# Mutating a minibinder against thioredoxin

The target was thioredoxin from Methanomicrobiales.

Target sequence: MAVKVISFYQEGCMGCEEQTPILREAEKDLGIKIEEIDAVKNPEYIKKYNLRVTPTTIVFDGDEVRERMEGLVHREDLEAAIRRHLTEPLPR

Starting minibinder sequence: SLEREIRRFFRELAIEFYFLLVRYGFEEAEEGFEELSKARSVDEFAEAGERFLREHASPDIDLEKALDDFGALILKGKQFYREDFERRLLR

Predicted complex (target, then binder):
């Protein structure tokens, strides 16, 4: 099953502004894509995933939530959480 | 400054209130965020939030559950405010 990572944000959220470059670094380090979704423009996700704060980053394995990280997540913790669900280590 | 940090704290707490409003089905979530972001004390925030919830709950919204969740948000906010600001204000 392919790992999918979505980070939910809101415009004007300071933690979200700090989170974005961390997401881009994690993409490069892990060779994956991390989708960013504006929770205010897509409010169905607030209810669906019981979103309480932004940023909230969720790691999916198929349809299952495997990791749920509320608030700003530093690069080491973010990458570790995603790496736990990858099937092979990356060459770097 | 301390005043800027306090305004930022309540703006961030108002974001949590916004998400609460959306989760419970309030249509006026943006209005709630704007109103509560103006608060400058936890007591002021709590009073405004409770009033907002009572004034804007439609009949199919679980107001009592929304008030309980808001109470939990307030308790979290009180702890953060005490830890981050009270010592600096008392110097």
């Amino acid at each position: 099953m392919a790992v999918k990572v979505i980070s939910f944000y809101q415009e004007g959220c300071m933690g979200c502004e700090e989170q974005t470059p961390i997401l881009r670094e994690a993409e490069k380090d892990l060779g994956i894509k991390i989708e960013e979704i504006d929770a205010v423009k897509n409010p169905e996700y607030i209810k669906k995933y019981n979103l309480r704060v932004t940023p909230t980053t969720i790691v999916f394995d198929g349809d299952e939530v495997r990791e749920r990280m509320e608030g700003l997540v530093h690069r080491e913790d973010l990458e570790a959480a995603i790496r736990r669900h990858l099937t092979e280590p990356l060459p770097r | 400054s301390l005043e800027r940090e306090i305004r930022r704290f309540f703006r961030e707490l108002a974001i949590e209130f916004y998400f609460l409003l959306v989760r419970y089905g309030f249509e006026e979530a943006e209005e709630g965020f704007e109103e509560l972001s103006k608060a400058r004390s936890v007591d002021e925030f709590a009073e405004a939030g409770e009033r907002f919830l009572r004034e804007h709950a439609s009949p199919d919204i679980d107001l009592e559950k929304a008030l309980d969740d808001f109470g939990a948000l307030i308790l979290k906010g009180k702890q953060f405010y005490r830890e981050d600001f009270e010592r600096r204000l008392l110097r």

All structures were computed rather than measured, as was every verdict on whether a mutation strengthened binding, weakened it or left it alone.

## D68Y

The starting design served as the first template, the best design so far. Its D68, on helix 4, had no steady contact with the target and was changed to tyrosine. The modelled interaction got weaker, and the variant could not be placed confidently on the target. No lost contact explained this.

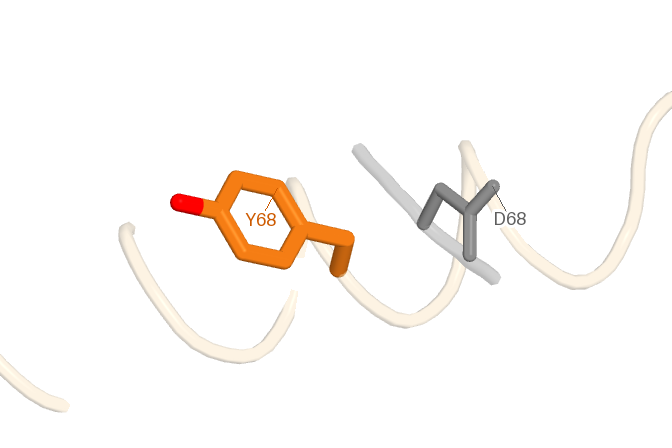
Binder mutation D68Y, with the old side chain gray and the new one orange; target residues, blue in these close-ups, are too distant to appear here. Dashes in these pictures mark polar contacts in a single prediction; the text follows the consensus of the predictions, so the two can differ.

## R8D, F19I and R23H

Three residues on binder helix 1 changed together. R8 had rested on target M14, and F19 on target I46, L51, R52, V53 and T54. R23 had touched target N50 and hydrogen-bonded to the backbone of target L51. The predicted interaction became much weaker, with no reliable binding arrangement. With three sets of contacts disturbed at once, no single mutation could be blamed.

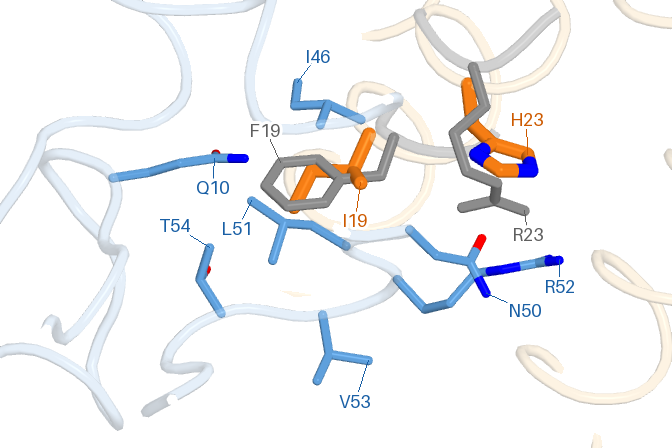
F19I and R23H, with target Q10, I46 and N50 through T54.

## R11N

Asparagine replaced binder R11, which had no lasting partner on the target. Modelled binding stayed about the same, so the template was kept. N11 only grazed target G12, while binder I15 gained a contact with target C13. These additions apparently counted for little.

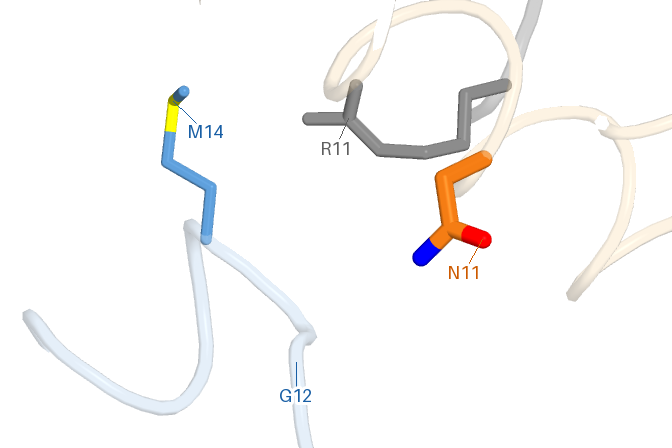
R11N beside target G12 and M14.

## R8L, I15V and F19D

In the template, R8 lay against target M14, I15 brushed target Q10, and F19 covered the target patch of I46 and L51 through T54. Mutating all three left the predicted strength essentially unchanged, and the variant was not adopted. The binder, however, sat differently, with none of the new residues in steady contact. The tie therefore did not show that aspartate suited the original patch.

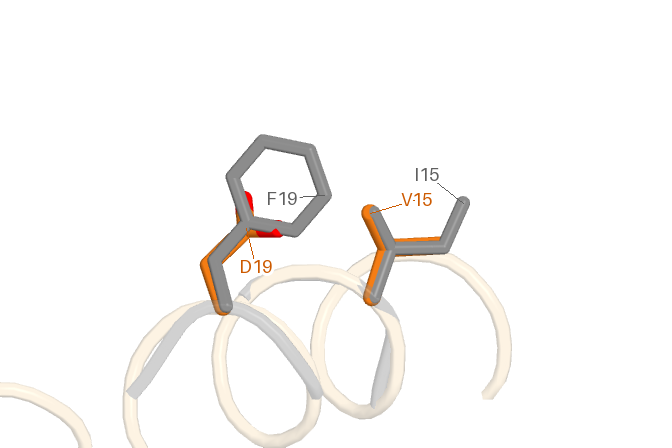
F19D and I15V, with the old binder overlaid on the new pose and no target residue near enough to draw.

## R11M, E16V and F19D

Here F19D, which removed the ring from that same patch, was combined with mutations of binder R11, without a steady partner, and E16, which touched target V53. The modelled interaction held roughly level, and the template stayed. Again the binder shifted, and none of the three new side chains engaged the target consistently. The cost of burying a charge on a largely nonpolar patch may have favored the move.

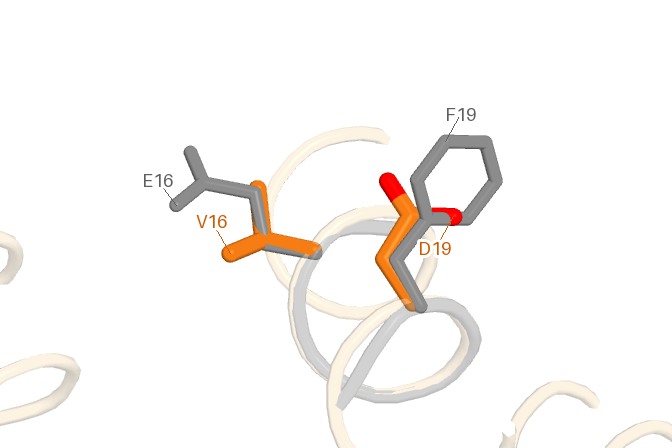
F19D and E16V, with the old binder superimposed on the new pose and no target residue in drawing range.

## R23W

Binder R23, which touched target N50 and bonded to the backbone of target L51, became tryptophan. This weakened the modelled interaction and left the binder's placement uncertain. A rigid indole probably could not follow the path of arginine's flexible chain to that backbone.

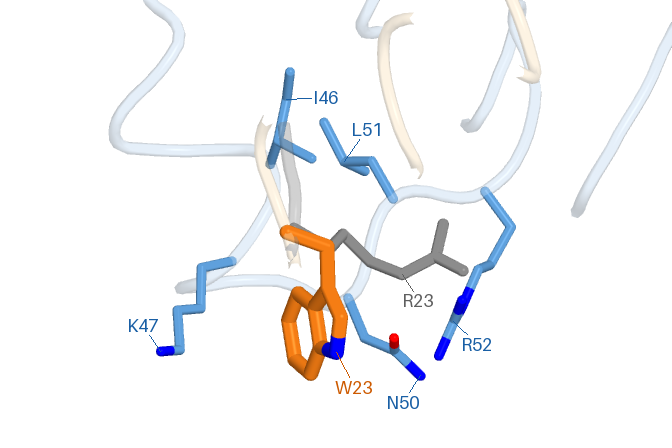
R23W among target I46, K47, N50, L51 and R52.

## R8W, F19W and R23Q

Tryptophans replaced binder R8, next to target M14, and F19, on the patch around target L51. Glutamine replaced R23, the hydrogen-bond donor to the target backbone. Predicted binding fell sharply, and no trustworthy pose emerged. Crowding by the larger rings and glutamine's shorter reach were both plausible causes, but could not be separated.

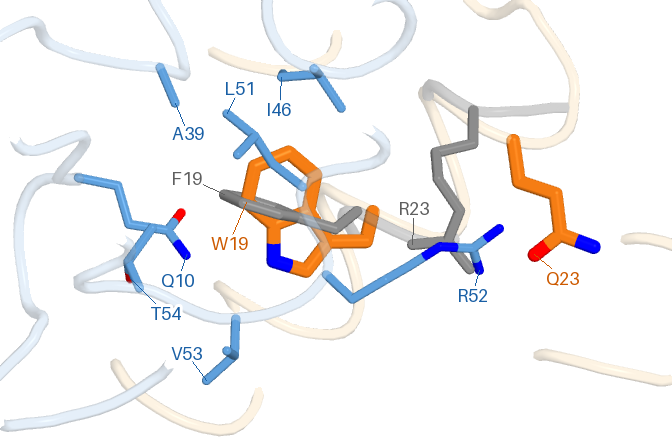
F19W and R23Q, with target Q10, A39, I46 and L51 through T54.

## I15Q, E16Y and R23L

Before these mutations, binder I15 skimmed target Q10, E16 leaned on target V53, and R23 engaged target N50 and L51. The modelled interaction came out about as strong as the template's, so none was carried forward.

The contacts nevertheless changed considerably. Q15 packed against target Q10 and hydrogen-bonded to the backbone of target E11. Y16 kept target V53 and bonded to the backbone of target T54. L23 lay against target K47, N50 and R52, and binder D69 formed a salt bridge with target R52. These gains may have offset the loss of arginine's backbone hydrogen bond.

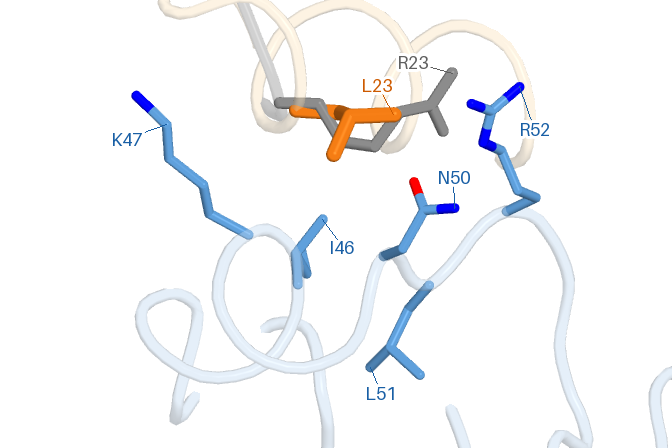
R23L with target I46, K47, N50, L51 and R52.

## F19Q

This time binder F19, with its broad footprint around target L51, was mutated alone, to glutamine. There was no appreciable change in predicted strength, and the template remained. Q19 made no steady contact, and the binder adopted another pose. As with aspartate, a polar side chain here seemed unable to hold the original arrangement.

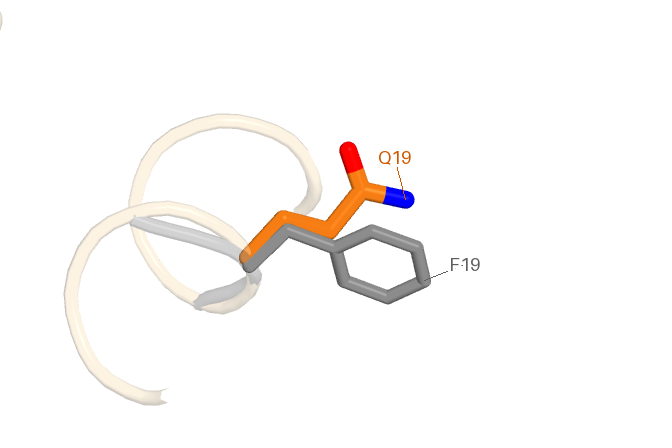
F19Q, with the old binder laid over the new pose and no target residue close enough to show.

## R23E

Glutamate reversed the charge of binder R23, the partner of target N50 and L51. A much weaker modelled interaction followed, without a dependable pose. Glutamate cannot donate a hydrogen bond to a backbone carbonyl, which likely contributed.

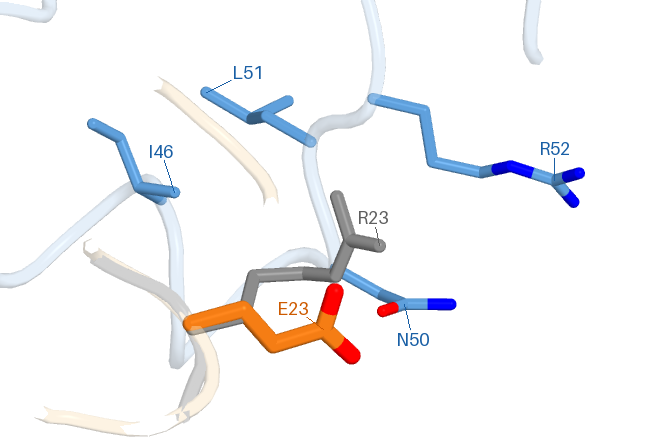
R23E overlaid on the earlier design's pose, with target I46, N50, L51 and R52.

## R11I

Isoleucine was tried at binder R11, which lacked any steady target contact. Predicted binding was largely unaffected, and the mutation was set aside. I11 found no steady partner either. Together with R11N, this suggested that the position contributed little to the interface.

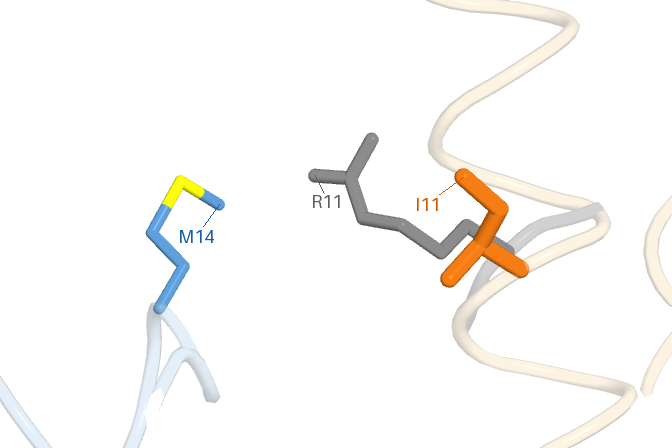
R11I and target M14.

## R23G

Glycine removed the side chain through which binder R23 reached target N50 and L51. The modelled interaction weakened greatly, and the binder had no convincing placement. Losing both packing and a hydrogen bond was the likely cause, although glycine may also have loosened the helix.

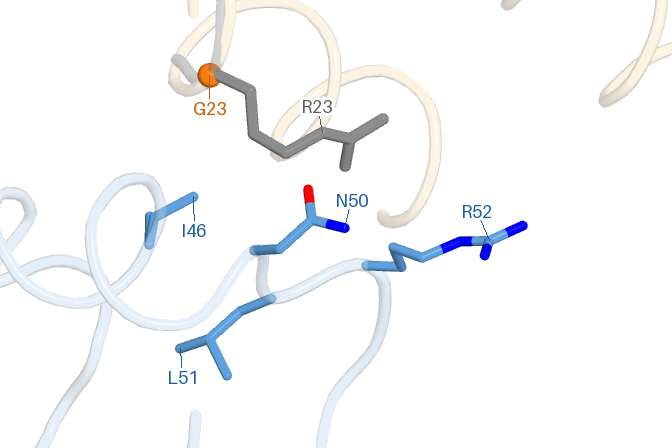
R23G placed on the earlier design's pose, near target I46, N50, L51 and R52.

## F19I

Binder F19, spread across target I46 and L51 through T54, became isoleucine with no accompanying mutation. The result was weaker predicted binding and an uncertain pose. Being hydrophobic was evidently not enough: isoleucine branches close to the backbone and may have had the wrong shape for this patch.

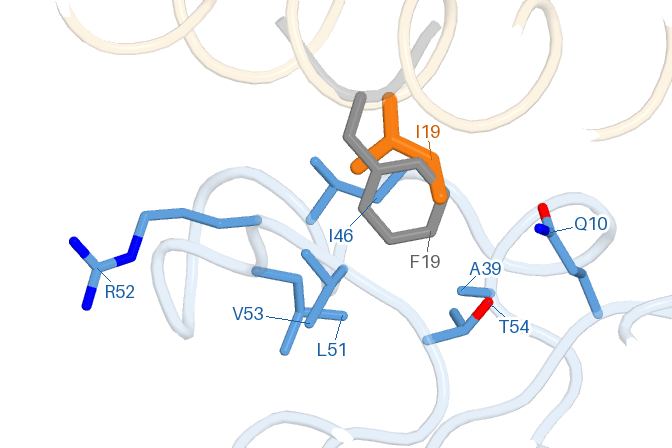
F19I facing target Q10, A39, I46 and L51 through T54.

## I15M

Methionine replaced binder I15, which had made only glancing contact with target Q10. The modelled interaction got much stronger, and this variant became the template. M15 packed properly against target Q10, and binder F19 now reached Q10 as well. Methionine's longer, unbranched chain probably settled against a surface that isoleucine could hardly reach. As the only mutation, it could be credited with the gain.

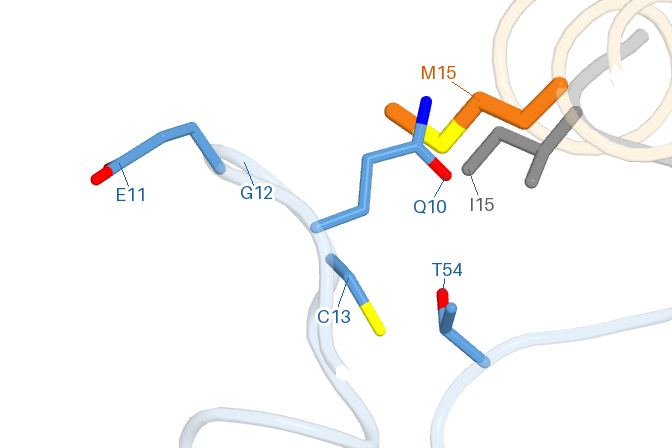
I15M with target Q10, E11, G12, C13 and T54.

## E12D

On the I15M template, binder E12, lightly touching target M14, was shortened to aspartate. Predicted binding weakened, so the template was retained. D12 had no steady contact, and binder F19 lost its packing against target Q10. The shorter side chain may have subtly altered how the helix sat.

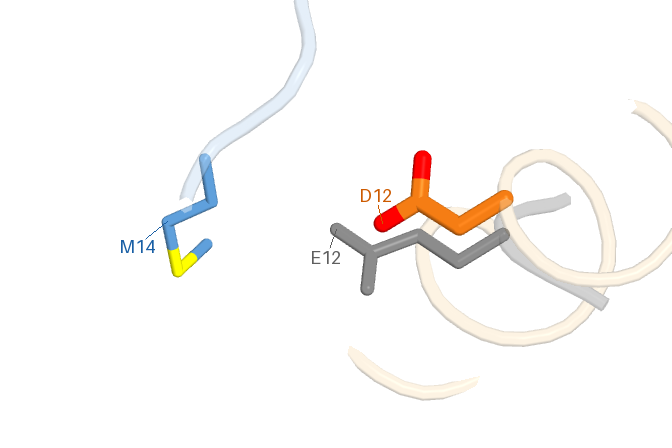
E12D near target M14.

## Y18F, V22I and R23E

Binder Y18 had rested on target V40, and V22 on target I46. In this template R23 touched target I46, N50 and the like-charged R52, and hydrogen-bonded to target N50 and the L51 backbone. With all three mutated, the modelled interaction was far weaker and no pose was reliable. R23E was the main suspect, given its earlier effect alone, but the two conservative mutations were never tested separately.

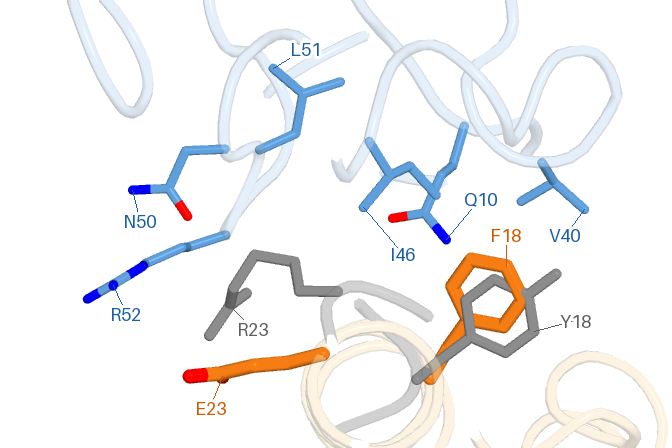
R23E and Y18F, with target Q10, V40, I46, N50, L51 and R52.

## E12D, F19L and G25D

In the template, E12 grazed target M14, and F19 contacted target Q10, I46 and L51 through T54. G25, in a binder loop, had no steady partner. Together the three mutations made the modelled interaction much stronger, and they joined I15M in a new template.

D25 formed a salt bridge with target K47. L19 kept all of phenylalanine's partners except target T54, while D12 lightly touched target G12, C13 and M14. Binder M15 gained packing against target G12 and C13, plus a backbone hydrogen bond to target Q10.

The new charge pair and a closer fit around M15 were plausible reasons. Leucine, branching farther from the backbone, may also have fitted where isoleucine had not. Still, no mutation could take individual credit, and E12D, unfavorable alone, might have been either helpful or merely tolerated here.

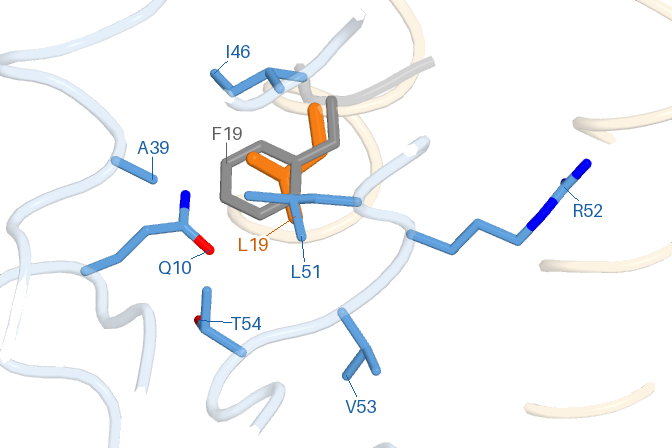
F19L with target Q10, A39, I46 and L51 through T54.

## D68R

Binder D68, still without steady target contact, became arginine. The predicted interaction stayed near the template's level, and the mutation was not kept. R68 found no steady partner. The salt bridge from binder D69 to target R52 disappeared, but so did the close approach of like charges between binder R23 and that same R52. The two effects may have cancelled.

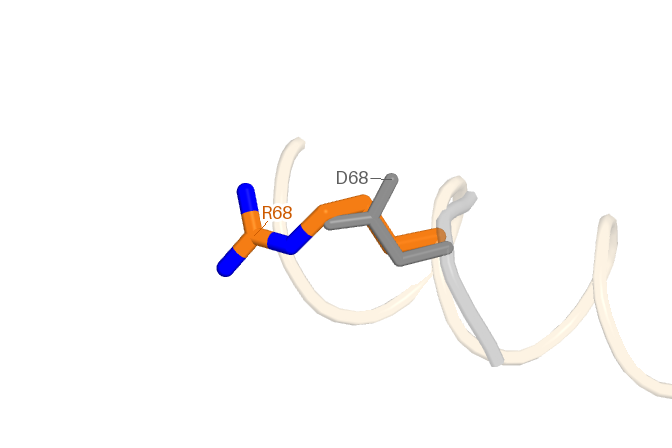
D68R, with no target residue near enough to be drawn.

## L19P, V22N and R23H

Binder L19 had covered target Q10, I46 and L51 through V53, and V22 had touched target I46. R23 had contacted target I46, N50 and R52 while bonding to the L51 backbone. Replacing all three greatly weakened the modelled interaction, left no credible pose and kept the template in place. Proline probably disrupted the helix, asparagine put a polar group at a nonpolar contact, and histidine lacked arginine's reach, though their shares were unknown.

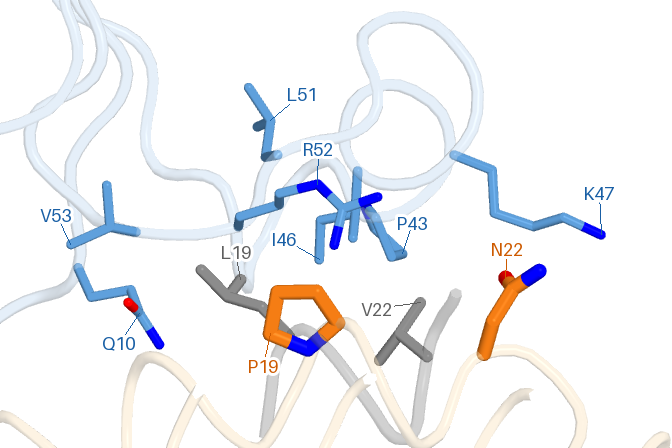
L19P and V22N overlaid on the earlier design's pose, with target Q10, P43, I46, K47 and L51 through V53.

## The final design and what the target favors

The best design carried E12D, I15M, F19L and G25D. Its modelled interaction was much stronger than the starting design's, and its interface was predicted with confidence.

Final sequence: SLEREIRRFFRDLAMEFYLLLVRYDFEEAEEGFEELSKARSVDEFAEAGERFLREHASPDIDLEKALDDFGALILKGKQFYREDFERRLLR

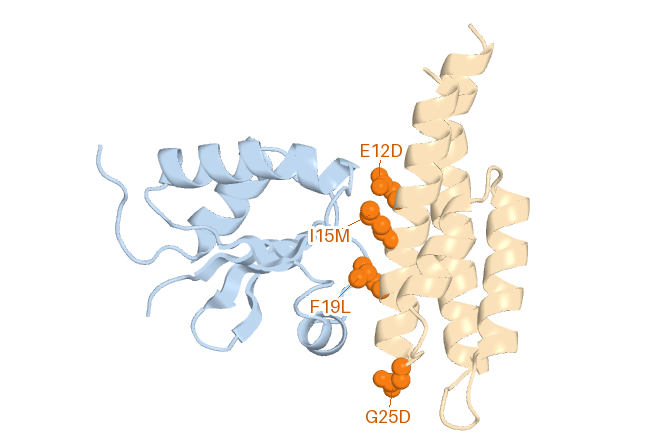
The whole final complex, with the target pale blue, the binder pale orange and side chains that differ from the start as orange spheres.

The predictions favored an interface carried by binder helix 1, especially positions 15, 19 and 23. At 15 they favored methionine, long and flexible, against target Q10, G12 and C13. At 19, leucine or phenylalanine suited the patch around target I46, L51 and V53. At 23, arginine supplied both packing and a hydrogen bond to the target L51 backbone; leucine broke even only alongside two other mutations.

Around this core, binder E16, Y18 and V22 packed against target V53, V40 and I46, respectively. Complementary charges paired binder R8 with target E17, binder D25 with target K47, and binder D69 with target R52, although no pair's value was isolated.

The predictions argued against glutamate, glycine or tryptophan at binder position 23, isoleucine and probably proline at 19, and tyrosine at 68. Variants with aspartate or glutamine at 19 preserved predicted strength only in a different pose, so those residues were best avoided if this interface was to be kept.